# Mutational analysis of a minibinder against a DUF4252 protein

The target is a DUF4252 domain-containing protein from Bacteroidales.

Target sequence: MKRIVWLLSFCLCCIWAEAQEGLQIAQLFDGRYAHRKDAVEVLVKGRKLKPYQLALFRSLTLQADLAEQRFIERLVEADAARATDKESGKVGGRLYYGFFCIPGEKSPFRYIFFKNKALTSPENPEITLVYMEGEATLEELKRMFE

Starting binder sequence: MRRRELREFFRDLPEEEYERVERALRRRGFDIDGEEEDESPTIVVPAAAAPYLIRGVDSDEFRRIFAGRRIIVE

Folding the sequences together gives this model.
């Protein structure tokens, strides 16, 4: 009986991890940080993105304590497992930066950029997370954001 | 203090375009000249700001200037 309960709980966790809008990081942009004085969000849509071959650009920048860093890191790594093209680096087994290209729904591609400055500058625990949709290749995007 | 940082963040923007960005920020209560943060969390800025925001989200100045804001580029 206890083994069955543990298996059911594990299955439920897996199901919920896959359930949102196609990506786990989507919950980070649902207004969760709207009240945070240390956070900045950017939203860009429409024609002004054409030079980048993008349809959507969303960013979140915040000062994150370790628990928040781990939370965001887990969501990014879960979505990164679906990437068809990627570049990333780790410090001490933790994700330091990543560019991830994932198959899109409305656009050909979805992209995640992640950087956790805390891993190289503990006194400045800043996370930058960018979500994008569009047609650009990962190499084209990397040149835009050098 | 904020005005200097804002101008430096948009330093390559022509004066006319910068003044449009500055007016948009002031219109919705972004206190460029004051020491205190404005109460309005959402600001709408003109399209001319887009390249600078897109390239600058990972910069040290970005969070200092825009902390607590949600920026929508129109």
């Amino acid at each position: 009986m206890k083994r069955i309960v543990w298996l059911l709980s594990f299955c439920l966790c897996c199901i919920w991890a896959e359930a949102q809008e196609g990506l786990q990081i989507a919950q980070l942009f649902d207004g969760r940080y709207a009240h945070r004085k240390d956070a900045v969000e950017v939203l860009v849509k429409g024609r002004k993105l054409k030079p980048y071959q993008l349809a959507l650009f969303r960013s979140l920048t915040l000062q994150a304590d370790l628990a928040e860093q781990r939370f965001i890191e887990r969501l990014v790594e879960a979505d990164a497992a679906r990437a068809t093209d990627k570049e990333s680096g780790k410090v001490g087994g933790r994700l330091y930066y990543g560019f991830f290209c994932i198959p899109g729904e409305k656009s050909p591609f979805r992209y995640i950029f992640f950087k956790n400055k805390a891993l190289t500058s503990p006194e400045n625990p800043e996370i930058t997370l960018v979500y994008m949709e569009g047609e650009a290749t990962l190499e084209e995007l990397k040149r835009m954001f050098e | 203090m904020r005005r200097r940082e804002l101008r430096e963040f948009f330093r390559d923007l022509p004066e006319e375009e910068y003044e449009r960005v500055e007016r948009a920020l002031r219109r919705r209560g972004f206190d460029i000249d004051g020491e205190e943060e404005d109460e309005s969390p959402t600001i709408v800025v003109p399209a001319a700001a887009a390249p600078y925001l897109i390239r600058g989200v990972d910069s040290d100045e970005f969070r200092r200037i825009f902390a607590g804001r949600r920026i929508i580029v129109e």

All structures and effects described here come from computational prediction rather than measurement.

## 1. Arg55Leu/Phe66Thr/Ile71Leu

Arg55Leu/Phe66Thr/Ile71Leu is predicted to weaken binding greatly relative to the starting design, which remains the current lead. In the lead, binder Arg55 hydrogen-bonds to the backbone of target Met144, and binder Phe66 rests against target Val40. Binder Ile71 lies in a strand, pairing its backbone with target Glu41 and Leu43 while contacting Val42. The candidate cannot be placed reliably on the target, and the loss cannot be assigned to any one mutation.

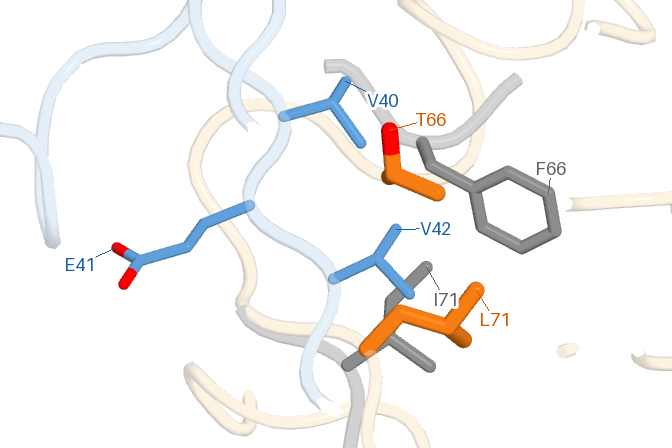
Ile71Leu and Phe66Thr near target Val40, Glu41 and Val42, with old side chains in gray, new ones in orange and target residues in blue. Only one of the repeated predictions is pictured each time, with dashes for its possible hydrogen bonds; the description keeps to bonds found in a majority of the models.

## 2. Ile54Leu

Ile54Leu is predicted to be neutral. From the binder's third helix, Ile54 meets an aromatic patch formed by target Tyr52, Phe57 and Phe145. Leucine keeps these partners and adds target Val44 and Leu49, while binder Leu53 reaches target Val42. The patch appears to accept either aliphatic shape, but the added contacts bring no evident benefit, and the mutation is not retained.

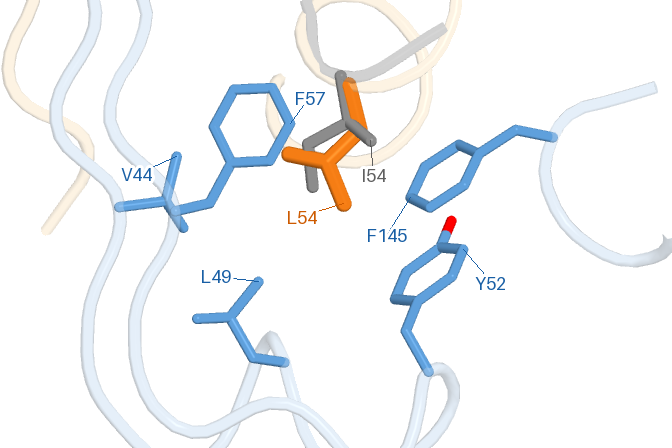
Ile54Leu among target Val44, Leu49, Tyr52, Phe57 and Phe145.

## 3. Pro51Arg/Ala67Leu/Arg70Glu

A large reduction in affinity is expected from Pro51Arg/Ala67Leu/Arg70Glu. In the current lead, binder Pro51 grazes target Tyr52, and binder Ala67 sits in a loop that skims target Lys37, Ala39 and Val40. Binder Arg70 lies against target Glu41. No dependable binding mode emerges for the candidate. Glutamate at position 70 could repel target Glu41, although the two bulkier replacements may also contribute.

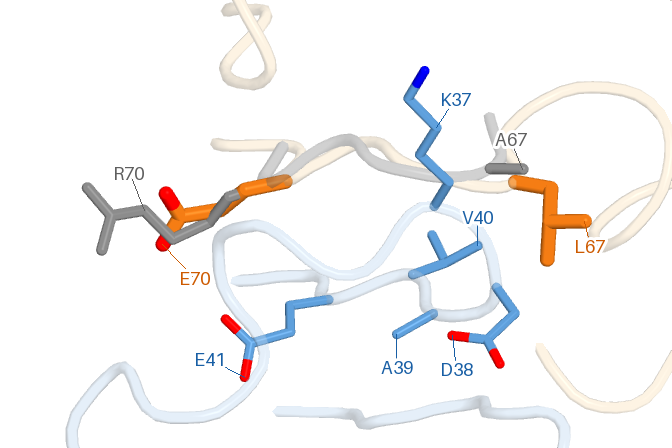
Ala67Leu and Arg70Glu beside the target segment from Lys37 to Glu41.

## 4. Asp58Ser/Arg63Val/Arg70Gly

The combination Asp58Ser/Arg63Val/Arg70Gly is predicted to be strongly deleterious. Asp58, in a binder loop, forms salt bridges with target Lys115 and Lys117 and a hydrogen bond with Thr128, but also lies near the like-charged target Glu126. Arg63, in the binder's fourth helix, contacts target Thr61 and Gln63 and forms a salt bridge with Glu126. The candidate removes three charged interface side chains at once, and its placement is too uncertain to show which matters most.

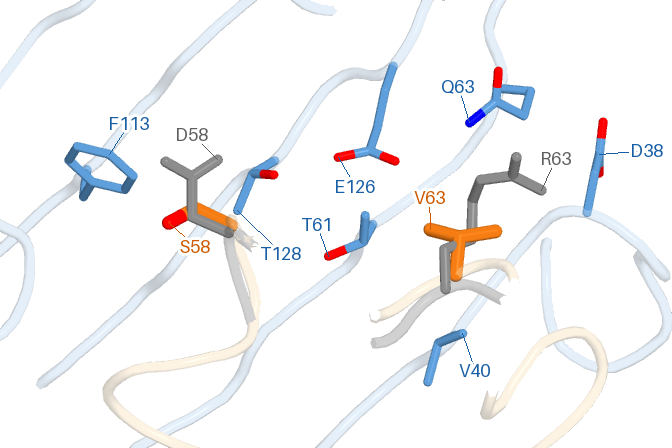
Arg63Val and Asp58Ser with target Thr61, Gln63, Phe113, Glu126 and Thr128.

## 5. Phe66Ile

On its own, Phe66Ile is expected to reduce affinity sharply. The lead's phenylalanine projects from the fourth helix onto target Val40, whereas the isoleucine variant has no well-defined position on the target. Because isoleucine is also nonpolar, hydrophobicity alone seems insufficient here. The reach or flat shape of the ring may be needed, either to cover Val40 or to support the binder's own fold.

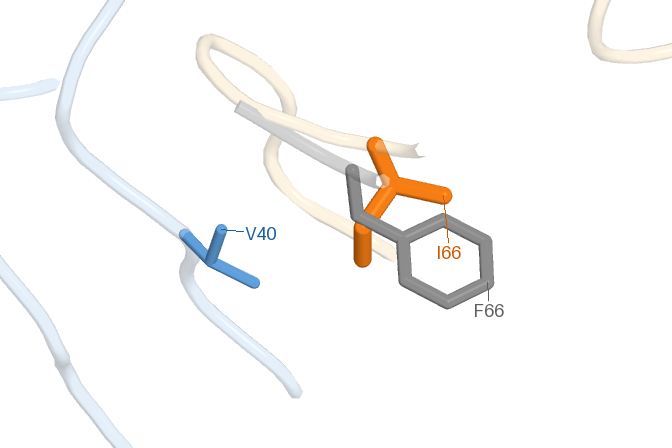
Phe66Ile next to target Val40.

## 6. Arg63Ile/Ala67Val/Arg70Pro

Binding is predicted to weaken substantially with Arg63Ile/Ala67Val/Arg70Pro. Isoleucine cannot reproduce the salt bridge from binder Arg63 to target Glu126, and valine adds bulk to the loop near target Lys37. Proline replaces the arginine that contacts target Glu41 and, with its constrained backbone, could distort the binder's pairing strand. These explanations remain conjectural, since the modelled complex is unreliable.

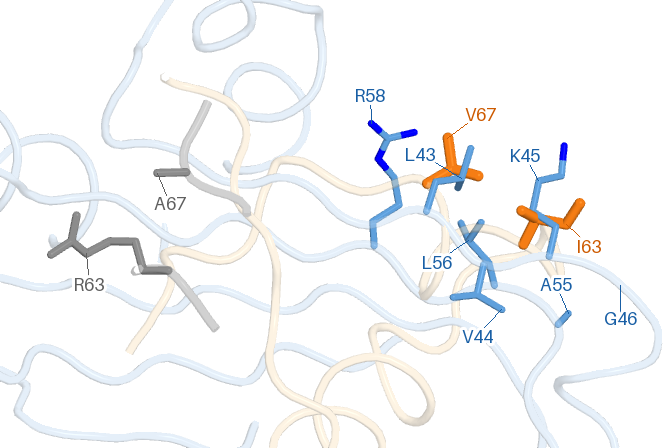
Arg63Ile and Ala67Val, with the variant overlaid on the earlier design's pose and target Leu43, Val44, Lys45, Leu56 and Arg58 among the residues drawn.

## 7. Pro14Gly/Arg55Asp/Val73Ile

Pro14Gly/Arg55Asp/Val73Ile is predicted to be highly deleterious. Binder Pro14 occupies a loop with no persistent target contact, while Arg55Asp shortens and reverses the charge of the side chain that reaches the backbone of target Met144. Binder Val73, near the end of the pairing strand, shares a backbone hydrogen bond with target Leu43 and fits against Val44 and Lys48. Isoleucine might crowd that site, but the candidate yields no trustworthy arrangement in which to check this.

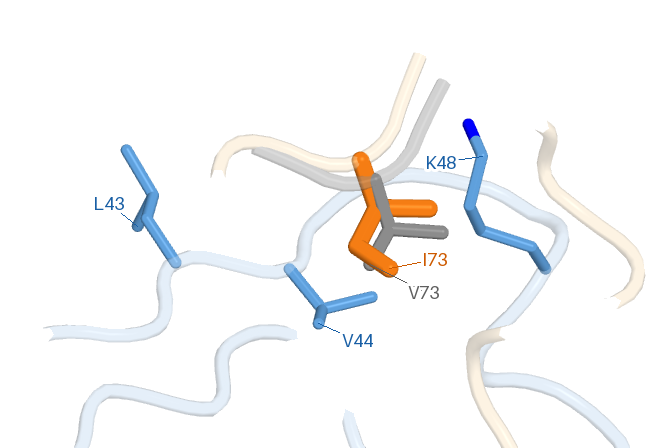
Val73Ile beside target Leu43, Val44 and Lys48.

## 8. Arg63Lys/Phe66Trp/Arg69Pro

Affinity is expected to fall steeply with Arg63Lys/Phe66Trp/Arg69Pro. Lysine preserves the charge facing target Glu126, and tryptophan enlarges the ring that covers target Val40. Binder Arg69 pairs through its backbone with target Glu41, an arrangement that proline, which lacks an amide hydrogen, could disrupt. The candidate does not dock convincingly, and the accompanying mutations leave open whether tryptophan alone would be tolerated.

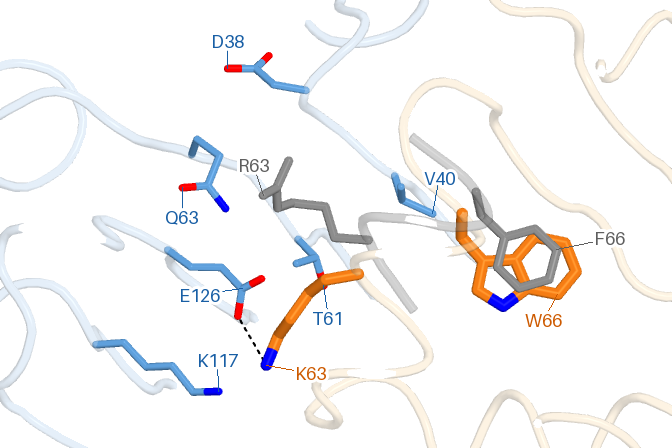
Arg63Lys and Phe66Trp with target Val40, Thr61, Gln63 and Glu126.

## 9. Asp58Ser/Ala67Gly/Val73Ile

Asp58Ser/Ala67Gly/Val73Ile is predicted to weaken binding severely. Serine gives up the charge that pairs with target Lys115 and Lys117, glycine makes the binder loop more flexible, and isoleucine again enlarges the side chain beside target Val44 and Lys48. The resulting contacts cannot be established with confidence. Asp58Ser and Val73Ile have each appeared in an earlier unfavorable candidate, but neither has been isolated.

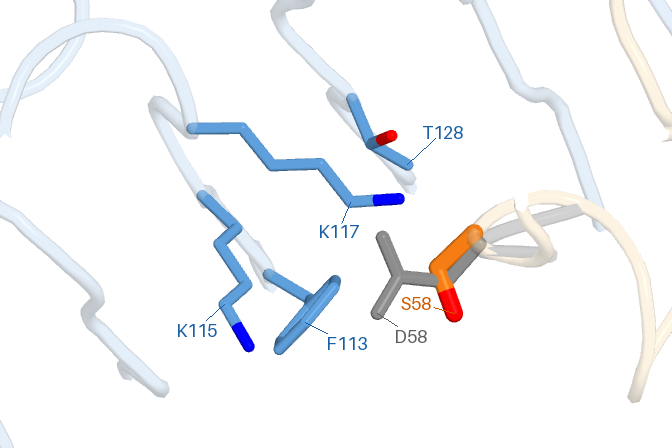
Asp58Ser near target Phe113, Lys115, Lys117 and Thr128.

## 10. Asp58Glu/Arg63Trp/Ala67Ser

Little change in affinity is expected from Asp58Glu/Arg63Trp/Ala67Ser, and the current lead stands. Binder Glu58 keeps the salt bridge to target Lys115 and the backbone hydrogen bond to Lys117. It loses the Lys117 salt bridge but now lies against target Phe113 and Thr128. Binder Trp63 contacts target Asp38 and Gln63 without the bridge to Glu126, and binder Ser67 remains peripheral. Two salt bridges thus seem replaceable, perhaps because new packing compensates for them.

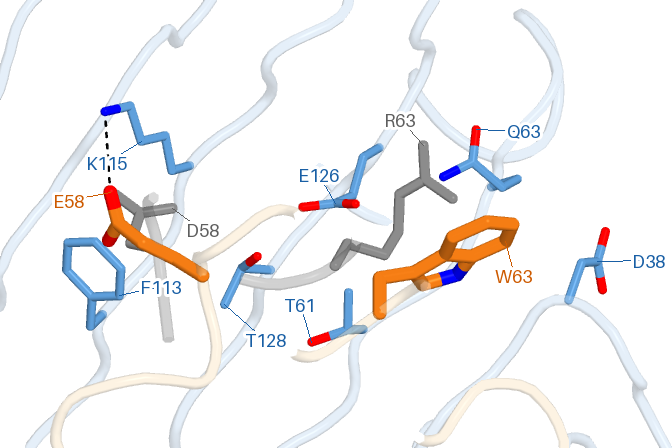
Arg63Trp and Asp58Glu with target Asp38, Gln63, Phe113, Lys115, Glu126 and Thr128.

## 11. Pro51Thr/Ala67Gly/Val73Ile

The predicted effect of Pro51Thr/Ala67Gly/Val73Ile is strongly deleterious. Binder Pro51 and Ala67 make only glancing contacts in the lead, whereas Val73 sits directly against target Val44 and Lys48. Like both earlier candidates containing Val73Ile, this one has no reliable bound orientation. The pattern suggests little room for an extra carbon at position 73, although other mutations are present each time.

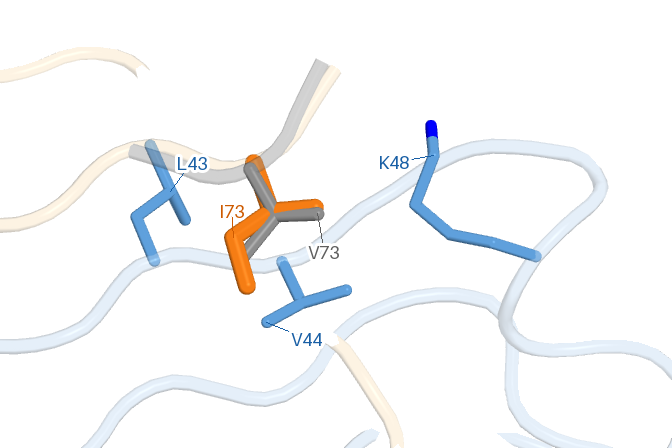
Val73Ile with target Leu43, Val44 and Lys48.

## 12. Ala47Gly/Val57Met/Ile72Leu

Ala47Gly/Val57Met/Ile72Leu is expected to reduce affinity. In the binder's third helix, Gly47 retains little of alanine's contact with target Lys48, and binder Ala50 loses that contact too. Binder Met57 still meets target Phe57 and reaches Val130, but lacks valine's contact with target Ser59 and its backbone hydrogen bond to Thr61. The salt bridges from binder Asp58 to target Lys115 and from binder Asp60 to target Lys117 also disappear. Closer packing of binder Leu72 against target Leu43 apparently does not offset these losses.

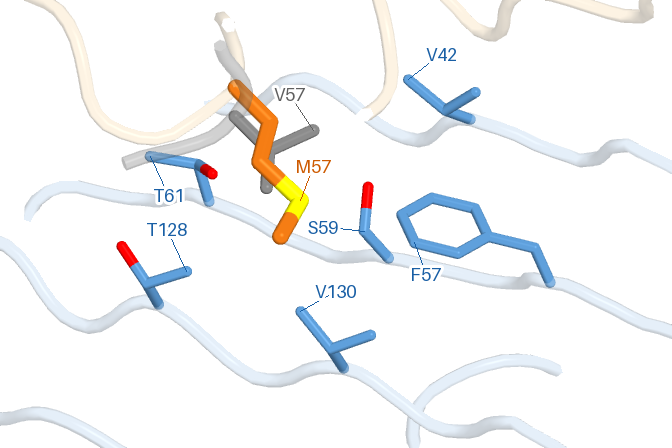
Val57Met among target Phe57, Ser59, Thr61 and Val130.

## 13. Pro51Ala/Arg55Ala/Asp58Ser

Weaker binding is predicted for Pro51Ala/Arg55Ala/Asp58Ser. Binder Ala51 brushes target Tyr52 much as proline does, but Ala55 loses the hydrogen bond to target Met144. Binder Ser58 keeps only the backbone hydrogen bond to target Lys117, and binder Arg63 no longer rests on target Thr61. A plausible reading is that the shorter side chains remove polar interactions and supply nothing in exchange.

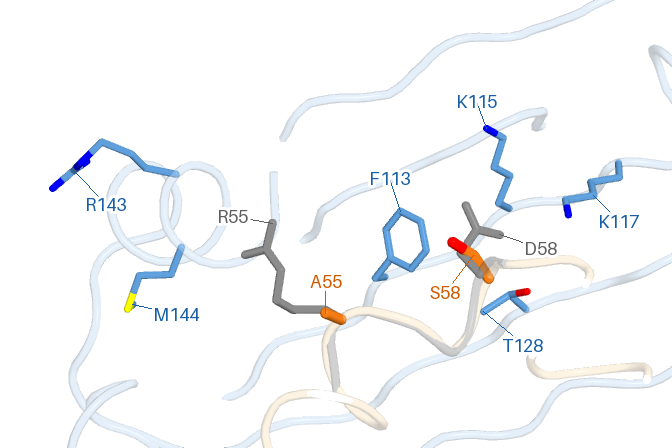
Asp58Ser and Arg55Ala with target Lys115, Lys117, Thr128 and Met144.

## 14. Asp58Val

Asp58Val is expected to enhance affinity, and this candidate becomes the current lead. Valine gives up the aspartate's salt bridges and hydrogen bonds and settles against target Phe113 and Phe145. Elsewhere, binder Ser40 gains a hydrogen bond to the backbone of target Ala34, while binder Val57 loses its contacts with target Ser59 and Thr61.

Despite the nearby lysines, the site appears to reward nonpolar packing. Valine covers aromatic surface without the cost of stripping water from a carboxylate or placing it near target Glu126. The earlier variants are consistent with this view, though neither was tried alone: glutamate reaches target Phe113 in a neutral candidate, whereas serine offers neither packing nor charge.

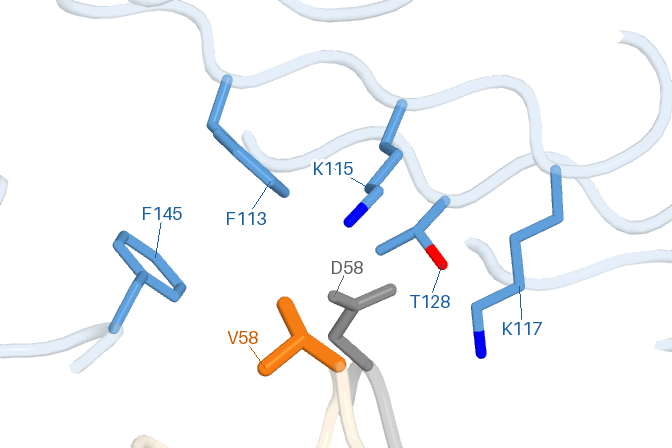
Asp58Val among target Phe113, Lys115, Lys117, Thr128 and Phe145.

## 15. Asp31Asn/Ala48Val/Ala67Gly

Added to the Val58 lead, Asp31Asn/Ala48Val/Ala67Gly is predicted to be beneficial, and all three mutations are carried forward. Binder positions 31 and 48 have no sustained target contact before or after, and Gly67 skims target Lys37, Ala39 and Val40 as alanine does. Binder Val58 gains a backbone hydrogen bond to target Lys117, while binder Ile71 loses contact with target Val42. These small shifts do not clearly explain the gain. Ala67Gly is at least tolerated in this setting, despite its presence in two unfavorable combinations.

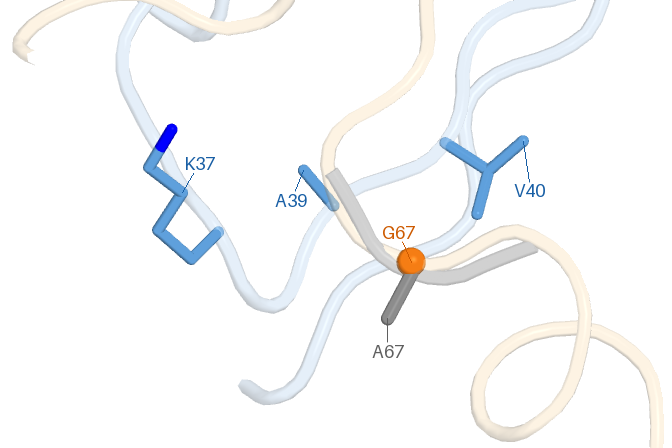
Ala67Gly beside target Lys37, Ala39 and Val40.

## 16. Arg70Ala

Relative to the new lead, Arg70Ala is predicted to weaken binding, and it is not kept. The arginine lies along target Ala34 and Glu41, whereas alanine only just reaches Glu41. Binder Ser40 also loses its hydrogen bond to the backbone of target Ala34. New contacts from binder Arg63 and Ile71 to target Val40, and from Ile71 to target Val42, do not make up the difference. The long side chain may therefore help secure this edge of the interface.

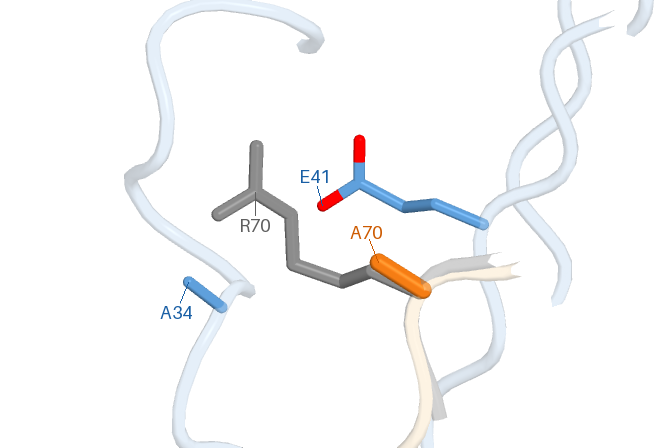
Arg70Ala next to target Ala34 and Glu41.

## 17. Glu61Leu

A large loss of affinity is expected from Glu61Leu, leaving the current lead unchanged. Neither residue at this position in the binder's fourth helix makes a lasting target contact. Nevertheless, binder Ser40 loses its hydrogen bond to target Ala34, and binder Val58 and Ile72 part from target Phe145 and Leu43, respectively. Binder Arg63 and Ile71 gain the same contacts as in the previous candidate. The effect is presumably indirect, perhaps through the positioning of the helix, and the contacts do not explain its size.

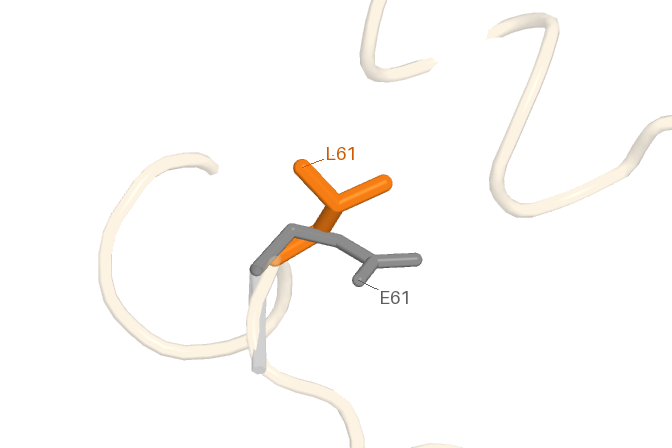
Glu61Leu, with no target residue close enough to be drawn.

## The final design and the target's preferences

The best design is candidate 15, which carries Asp31Asn/Ala48Val/Asp58Val/Ala67Gly. Its interface is modelled with confidence, and it is predicted to bind much more strongly than the starting design.

Final binder sequence: MRRRELREFFRDLPEEEYERVERALRRRGFNIDGEEEDESPTIVVPAVAAPYLIRGVVSDEFRRIFGGRRIIVE

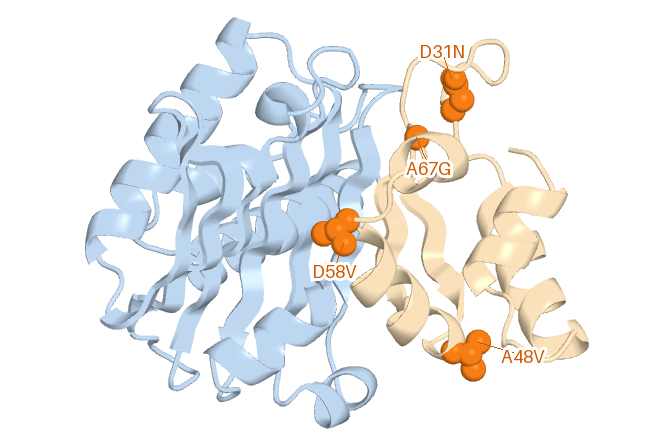
The final complex, with the target in pale blue, the binder in pale orange and side chains that differ from the start as orange spheres.

The predictions favor a binder that combines strand pairing with nonpolar packing. Binder Gly68, Arg69, Ile71 and Val73 form backbone hydrogen bonds along target Lys37, Ala39, Glu41 and Leu43. Around this pairing, phenylalanine is preferred to isoleucine at binder position 66, over target Val40, and arginine is preferred to alanine at position 70.

The target's aromatic surface favors aliphatic partners: isoleucine or leucine at binder position 54 and valine at 58, alongside the retained Val57. Asp58Val is the only mutation predicted to be beneficial in isolation. Binder Ala47 and Ala50 provide small side chains against target Lys48, and binder Phe62 covers target Val40 and Thr61. Polar support comes from binder Ser40, which hydrogen-bonds to target Ala34 and Arg36, and from binder Asp60 and Arg63, which pair with target Lys117 and Glu126, respectively. Tryptophan is also tolerated at position 63 in one combination.

The predictions disfavor Phe66Ile, Arg70Ala and Glu61Leu, the last despite its lack of direct contact. With less certainty, because these mutations occur only in combinations, they also argue against proline in the pairing strand, isoleucine at position 73, serine at position 58 and the replacement of binder Arg55.